The target is a peptidylprolyl isomerase: MWYIEILDAVPADECVTAEAGDFVSVHYRGQILDGMPFDNSYDRGQPIAFKLGSGQVIEGWDQGILGMCIGEKRKLTIPHELGYGEQGIGPIPPKATLIFYTELVDIGGKTKEKKIVRDEL

The starting binder is a nanobody (VHH): EVQLVESGGGLVEAGGSLRLSCVASGLDFLRYVMAWFRQVPGQEREFVSHIANIFGLTYYADSVKGRFTISRDNAKNAMYLQMNELKPDDTAVYYCAAADLRDYYRLLGGEAAFWGQGTQVTVSS

Modelled complex:
Amino acid sequence: MWYIEILDAVPADECVTAEAGDFVSVHYRGQILDGMPFDNSYDRGQPIAFKLGSGQVIEGWDQGILGMCIGEKRKLTIPHELGYGEQGIGPIPPKATLIFYTELVDIGGKTKEKKIVRDEL
Amino acid sequence: EVQLVESGGGLVEAGGSLRLSCVASGLDFLRYVMAWFRQVPGQEREFVSHIANIFGLTYYADSVKGRFTISRDNAKNAMYLQMNELKPDDTAVYYCAAADLRDYYRLLGGEAAFWGQGTQVTVSS
């Protein structure tokens, strides 16, 4: 059961889009489907940063964050095949479906100001 | 070439503390679940702890839970193990290990893509 739900959209003309190879900064809350939360970046006060599409995060994140606009929020429902699989990891049990609430905070080298400057030209 | 280099081992009295470090080079550190294992001569290698890059996911063997803390500093390509309330049973060679996030399940079977050379921890009674 894989799907992406946009929770807080950004207008298309204001969208600075995350692409494969970008360094993205993402705030998130993660939990097991119908289960316990296992992490929350907001409580730590810092988003996590990684290179999108490079395997630095689980496959469900590499696919689910692709195409997000800066400021967009998404709910990702990630089947275990795109998460931590039949083995699990740490507090995540085998074959767990994961729910992530994500917010794209920033893309390195890309900002809404770059889009705004382009529109002024 | 990938290298994992452990440091921080030594001789300590029971109840004491040590902090182990593992510095990685030649790999994309963020792609790896990092782990500590330990081995007493003549025994099988024993899992101690692992830490994933994302989501702050840590896991500990029951024998060290509450006493040991794993952490990583991705900017320094480093992983650490803070060992408190050390017991003679903690005496072992401690190994740094790395498994790709897509193959991390191999750690559960005691396998990793890369291993360090180990650092000796000796806890005297």
């Amino acid at each position: 059961m894989w799907y992406i739900e946009i929770l807080d959209a950004v207008p298309a003309d204001e969208c600075v889009t995350a692409e494969a190879g970008d360094f993205v900064s993402v705030h998130y809350r993660g939990q097991i489907l119908d289960g316990m939360p296992f992490d929350n970046s907001y409580d730590r006060g810092q988003p996590i940063a990684f290179k999108l599409g490079s395997g630095q995060v689980i496959e469900g994140w590499d696919q689910g964050i692709l195409g997000m606009c800066i400021g967009e929020k998404r709910k990702l429902t990630i089947p275990h095949e795109l998460g931590y699989g039949e083995q699990g990891i740490g507090p995540i049990p085998p074959k767990a479906t994961l729910i992530f609430y994500t917010e794209l905070v920033d893309i390195g080298g890309k900002t809404k100001e770059k889009k705004i400057v382009r529109d002024e030209l | 070439e990938v290298q994992l280099v452990e440091s921080g081992g030594g001789l300590v009295e029971a109840g004491g503390s040590l902090r182990l470090s593992c510095v990685a080079s030649g790999l994309d550190f963020l792609r790896y679940v990092m782990a500590w294992f330990r081995q007493v001569p003549g025994q099988e290698r024993e899992f101690v702890s692992h830490i994933a890059n994302i989501f702050g996911l840590t896991y500990y063997a029951d024998s060290v839970k509450g006493r040991f803390t794993i952490s990583r500093d991705n900017a320094k390509n480093a992983m650490y193990l803070q060992m408190n309330e050390l017991k003679p049973d903690d005496t072992a060679v401690y190994y740094c290990a790395a498994a790709d996030l897509r193959d991390y399940y191999r750690l559960l079977g005691g396998e990793a893509a890369f291993w360090g050379q180990g650092t000796q921890v000796t806890v005297s009674s």

The site combines aromatic target residues (Tyr28, Phe38, Phe50, Trp61, Tyr84, Phe100) with the aliphatic Ile48, Val57 and Ile58. It also includes the polar Asp39, Arg44, Gln56 and Glu59, and a loop running from Gln87 to Ile92.

All structures and binding effects described here are computed, not measured. Numbering is sequential along each chain, with no antibody scheme, and residues belong to the binder unless assigned to the target. Each mutant is compared with its parent, the best design so far.

## Ile54→Phe/Tyr104→Ala

These mutations alter CDR2 and CDR3 of the starting design, which has no reliable pose from which to read contacts. The result is a large gain in predicted affinity, and the mutant becomes the parent. Phe54 rests against target Ile48, Phe50 and Val57, while Ala104 makes no lasting contact. A broad ring plausibly suits this nonpolar patch, though removing Tyr104 may also contribute.

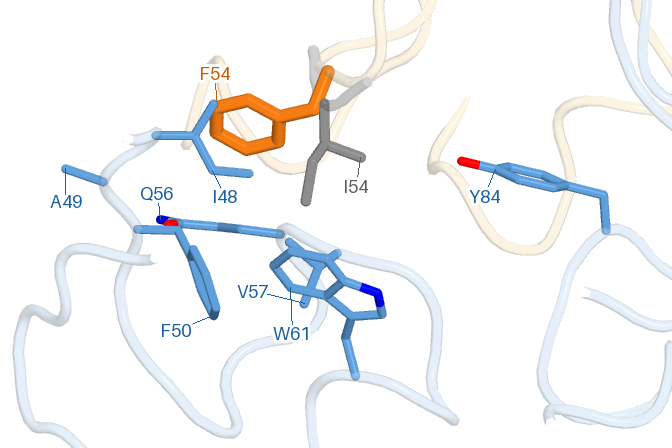
Ile54→Phe, with the old side chain gray, the new one orange, and target residues including Ile48, Phe50 and Val57 blue. Only one of the repeated predictions is pictured each time, with dashes for its possible hydrogen bonds; the text goes by what most predictions agree on, which may be fewer bonds.

## Phe55→Leu

Phe55 in CDR2 lies against target Tyr28, Ile48, Trp61 and Phe100. With leucine, predicted engagement wanes. Leu55 retains only target Tyr28 and Phe100, Phe54 shifts its contacts, and Asn53 loses its hydrogen bond to the backbone of target Gln56. Leucine seems an incomplete substitute for the ring.

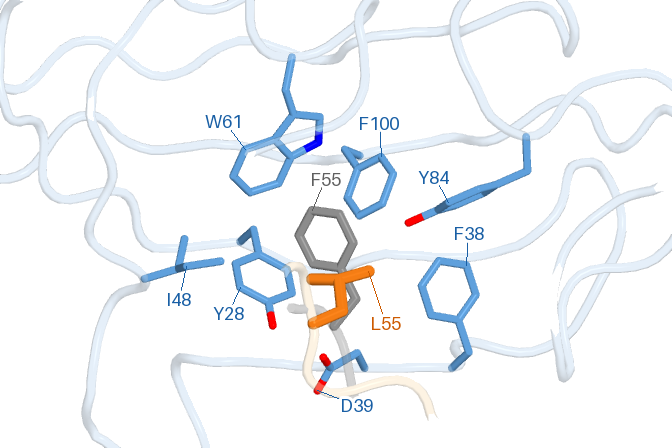
Phe55→Leu among target Tyr28, Trp61 and Phe100.

## Leu108→Arg

Leu108 in CDR3 has no persistent contact with the target. When arginine is introduced, predicted binding improves, and the mutation is carried forward. Arg108 also stays clear of the target, so contacts do not explain the gain.

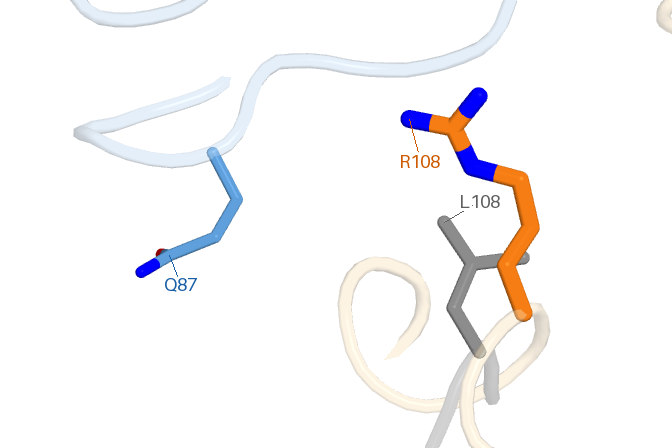
Leu108→Arg, with target Gln87.

## Arg102→Lys/Ala104→Tyr

In CDR3, Arg102 forms a salt bridge with target Glu59, and Ala104 grazes target Ile89. The modeled complex suggests that this pair loosens binding. Tyr104 meets target Tyr84, Gly88 and Ile89 and makes hydrogen bonds to the backbone, but Lys102 drops the salt bridge. That loss may outweigh the additions.

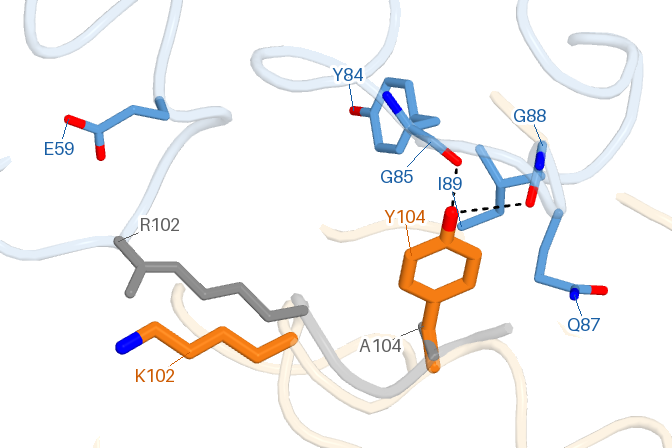
Arg102→Lys/Ala104→Tyr near target Glu59, Tyr84 and Gly88.

## Tyr59→Thr

Tyr59 in CDR2 covers target Gly90. With threonine, the expected strength of binding shrinks. Thr59 gains a hydrogen bond to that glycine's backbone, but a flat ring over the exposed peptide is apparently worth more.

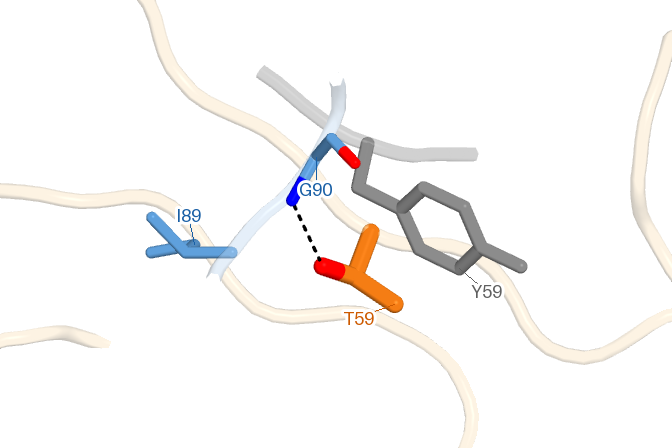
Tyr59→Thr beside target Ile89 and Gly90.

## Asp28→Asn/Phe55→Ile

Asp28 in CDR1 hydrogen-bonds to target Gln56, and Phe55 in this parent contacts target Tyr28, Phe38, Trp61 and Phe100. The mutant shows a large loss of predicted affinity and has no dependable pose. Branched isoleucine may fit the aromatic pocket poorly, but its effect cannot be separated from the lost charge.

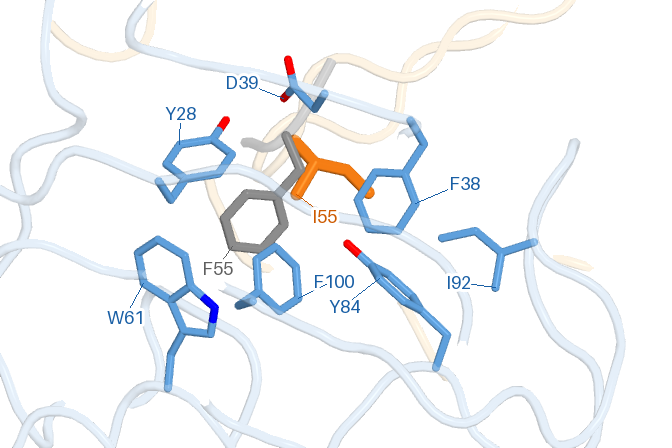
Phe55→Ile among target Tyr28, Phe38 and Trp61.

## Phe54→Leu/Thr58→Lys

Phe54 contacts target Ile48, Phe50 and Val57, while Thr58 brushes target Gly90 and Pro91. Modeled engagement falls sharply. Leu54 no longer reaches target Phe50, and Lys58 finds no partner. The missing ring is a likely cause, although the new charge could share responsibility.

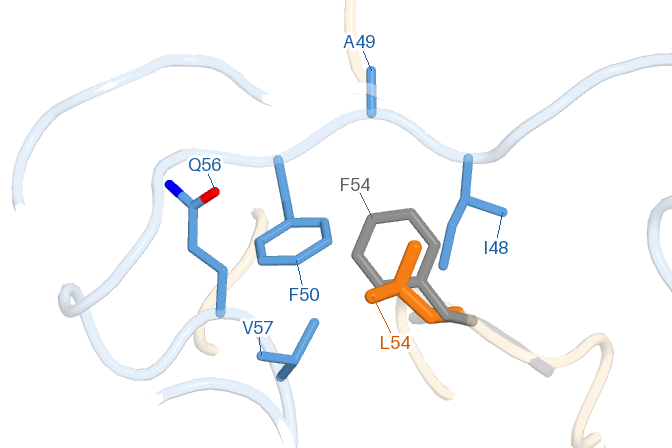
Phe54→Leu beside target Ile48, Phe50 and Val57.

## Phe54→Tyr/Ala104→Val

Here Phe54, on the same nonpolar patch, acquires a hydroxyl, and Ala104 grows beside target Ile89. With both introduced, binding is predicted to weaken greatly. Tyr54 keeps its packing and hydrogen-bonds to the backbone of target Ala49, and Val104 presses on target Ile89. Arg31 loses a hydrogen bond to the backbone of target Ser54, but the contacts hardly explain so large a decline.

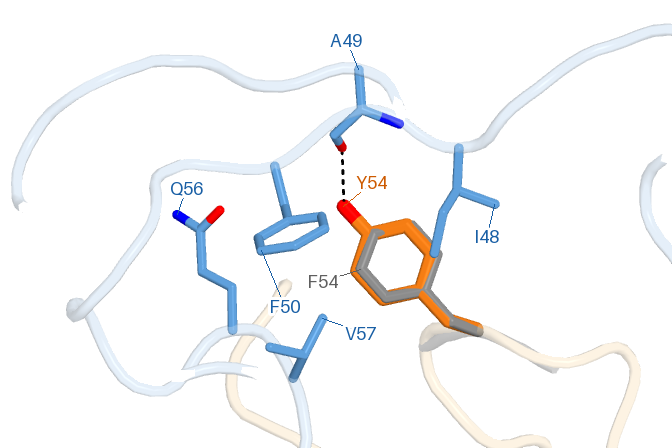
Phe54→Tyr beside target Ile48, Ala49 and Phe50.

## Phe55→Tyr/Gly56→Asn

Phe55 occupies the aromatic pocket, and the Gly56 backbone hydrogen-bonds to target Asp39. The model suggests much looser binding. Asn56 bonds to the same aspartate, but Tyr55 only skims target Tyr28 and Asp39, perhaps because its hydroxyl is costly to bury.

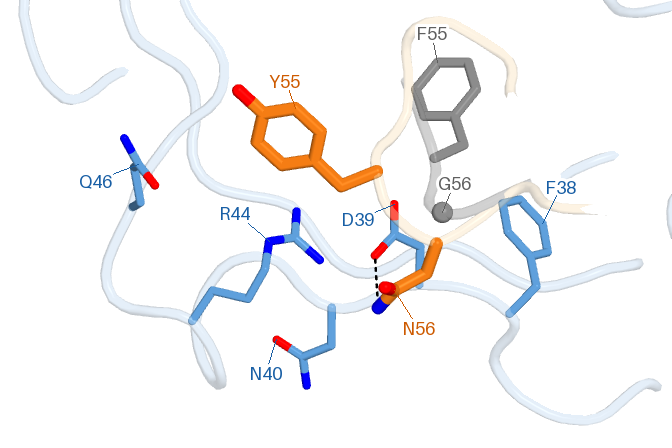
Phe55→Tyr/Gly56→Asn near target Phe38, Asp39 and Arg44, with the old binder laid onto the new pose.

## Phe54→Tyr/Phe55→Leu

Both CDR2 rings change, one on the patch around target Phe50 and the other in the pocket by target Trp61. Computed binding strength drops steeply, and no clear pose emerges. Leu55 alone costs less, which suggests that the hydroxyl at position 54 adds a penalty.

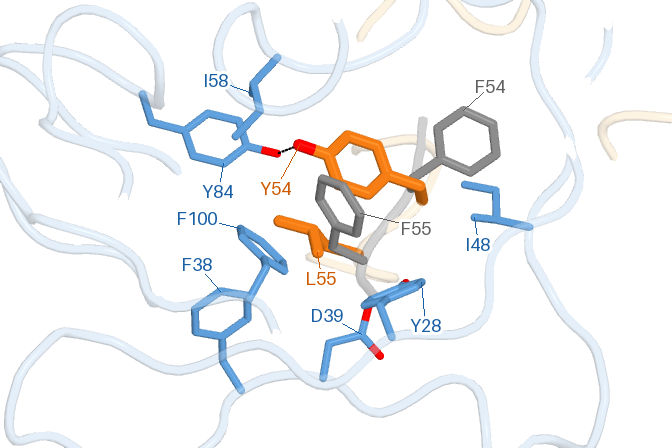
Phe54→Tyr/Phe55→Leu among target Tyr28, Ile48 and Phe100.

## Leu30→Lys

Leu30 in CDR1 leans on target Gln56. Lysine brings a large loss of predicted affinity and leaves the binder's placement uncertain. A charged, flexible chain probably cannot replace leucine's compact nonpolar surface.

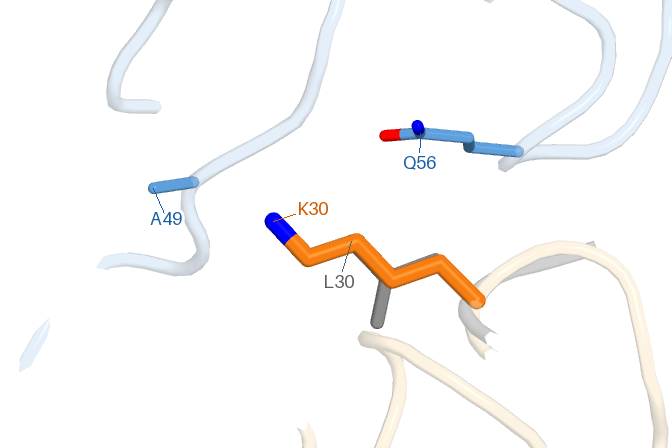
Leu30→Lys near target Ala49 and Gln56.

## Tyr59→Leu/Arg102→Asn

Tyr59 lies over target Gly90, and Arg102 pairs with target Glu59. Predicted engagement declines. Leu59 preserves the glycine contact, whereas Asn102 disengages. The salt bridge is again implicated, though not tested alone.

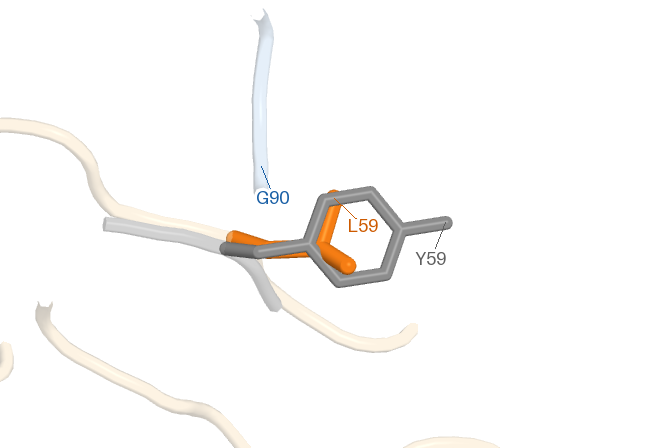
Tyr59→Leu beside target Gly90.

## Leu30→Gly

This mutation removes the side chain that rests on target Gln56. With glycine in place, binding is expected to weaken greatly, and the complex has no settled geometry. Together with the lysine result, this suggests that leucine supplies packing or supports the shape of CDR1.

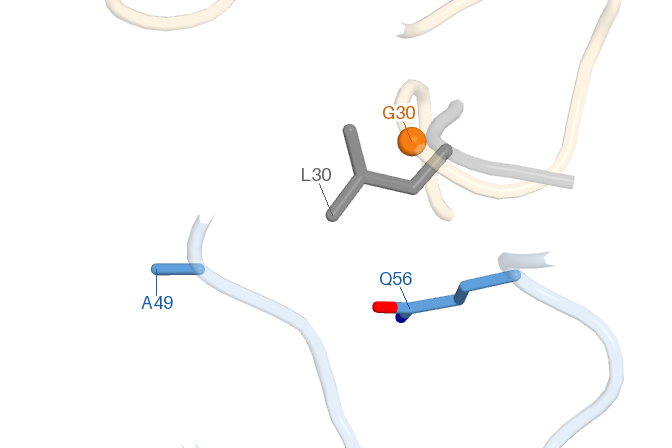
Leu30→Gly near target Ala49 and Gln56.

## Phe55→Tyr

The ring contacting target Tyr28, Phe38, Trp61 and Phe100 now gains a hydroxyl with Gly56 intact. The modeled complex indicates far looser binding. Tyr55 makes only glancing contact with target Tyr28, Asp39 and Arg44. The hydroxyl alone thus suffices, probably because the pocket cannot repay its loss of water.

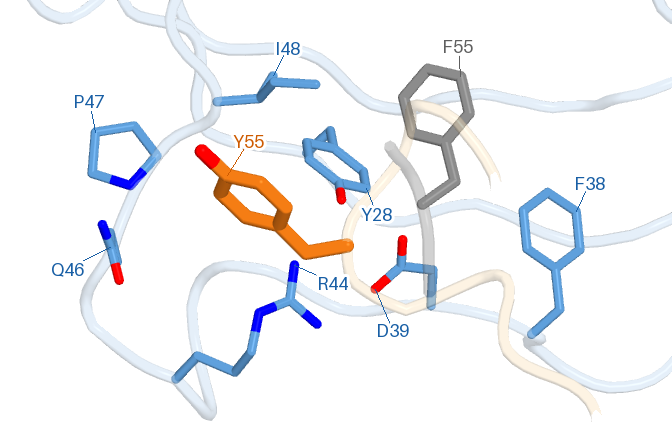
Phe55→Tyr near target Tyr28, Asp39 and Arg44.

## Leu57→His/Ala104→Pro

Leu57 in CDR2 nestles among target Phe38, Tyr84, Pro91 and Ile92, and Ala104 just reaches target Ile89. Predicted binding strength shrinks greatly, with no trustworthy pose. Histidine may be too polar for this niche, proline may distort CDR3, or both.

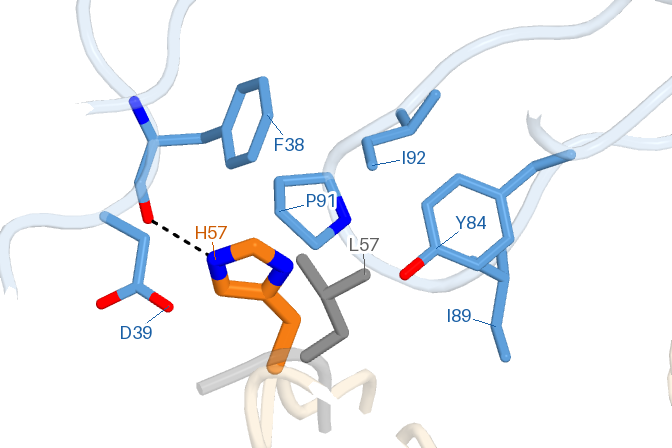
Leu57→His among target Phe38, Tyr84, Pro91 and Ile92.

## Leu30→Gly/Phe55→Gly

The side chains facing target Gln56 and the aromatic pocket are both removed. The predicted affinity loss is large, and the pose is unresolved. Gly30 already has this effect alone, so little can be inferred about Gly55.

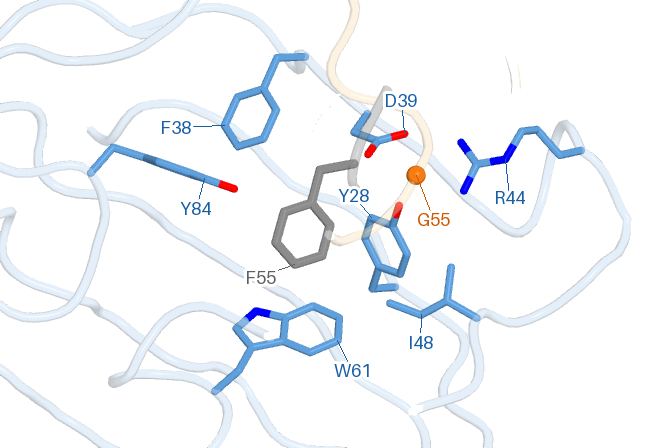
Phe55→Gly among target Tyr28, Phe38 and Trp61.

## Phe55→Ala/Leu101→Tyr

Phe55 fills the aromatic pocket, while Leu101 in CDR3 touches target Val57 and Ile58. Predicted engagement intensifies, and this mutant becomes the parent. Tyr101 keeps those contacts and adds target Tyr84, while Ala55 only grazes the target. Phe54 leaves target Phe50 and Val57 for target Tyr28, and Leu30 takes up target Phe50. The interface appears to repack, with the small alanine allowing the neighboring ring into the pocket.

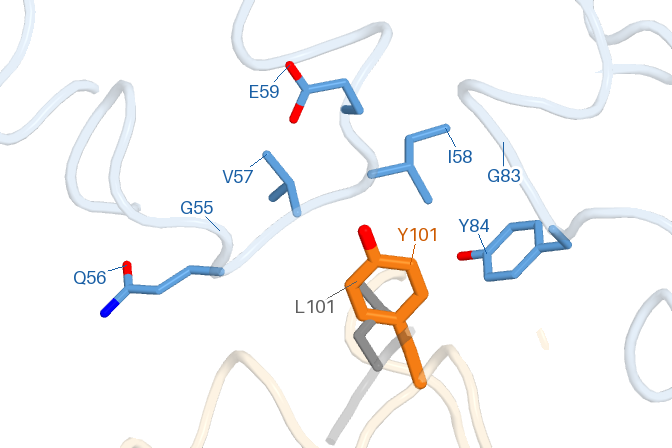
Leu101→Tyr beside target Val57, Ile58 and Tyr84.

## Ala55→Phe

Ala55, lightly touching target Tyr28, Asp39 and Arg44, reverts while Tyr101 stays. Binding is predicted to weaken greatly. Phe55 regains the pocket, but Phe54 loses target Tyr28 and Ile58, and Leu30 loses target Phe50. Alanine itself therefore matters when Tyr101 is present, probably because the adjacent rings would compete for one pocket.

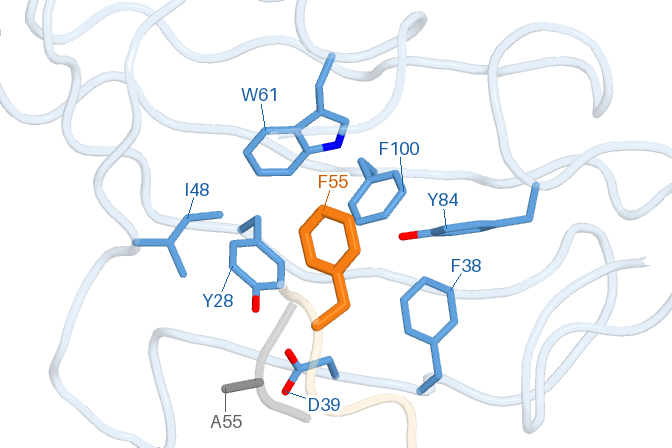
Ala55→Phe among target Tyr28, Phe38, Trp61 and Phe100.

## What the target favors

The best design carries Ile54→Phe/Phe55→Ala/Leu101→Tyr/Tyr104→Ala/Leu108→Arg. It has a well-defined modeled interface and is predicted to bind far better than the starting design.

Its sequence is: EVQLVESGGGLVEAGGSLRLSCVASGLDFLRYVMAWFRQVPGQEREFVSHIANFAGLTYYADSVKGRFTISRDNAKNAMYLQMNELKPDDTAVYYCAAADYRDAYRLRGGEAAFWGQGTQVTVSS

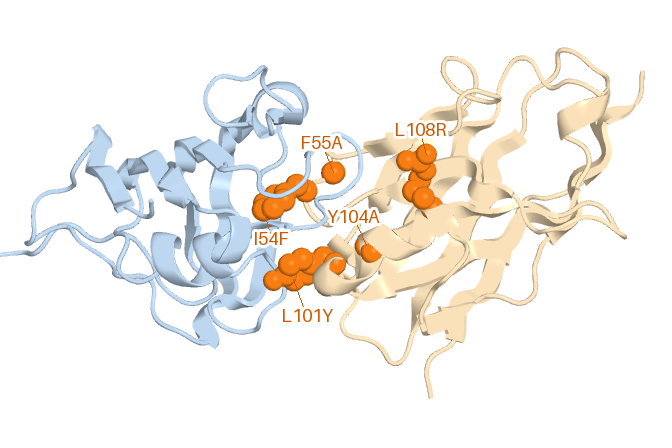
The final complex, with the target pale blue, the binder pale orange, and side chains that differ from the start as orange spheres.

The predictions favor a single phenylalanine in the aromatic pocket: Phe54, against target Tyr28, Ile48, Ile58, Trp61, Tyr84 and Phe100, accompanied by a small Ala55 and an aromatic Tyr101. Around this core they favor nonpolar leucine at position 30 and probably 57, and a ring at position 59 over target Gly90. Asp28 and Asn53 supply hydrogen bonds to target Gln56, as the Gly56 backbone does to target Asp39, while Val33, His50 and Tyr105 cover the target's loop. Arginine is preferred at position 108 for no evident structural reason, and more tentatively at 102, whose salt bridge is seen only in earlier complexes.

The predictions disfavor lysine or glycine at position 30, a ring hydroxyl at 55 and probably 54, and phenylalanine at 55 once Tyr101 is present. They also give little reason to trade close nonpolar packing for an added hydrogen bond.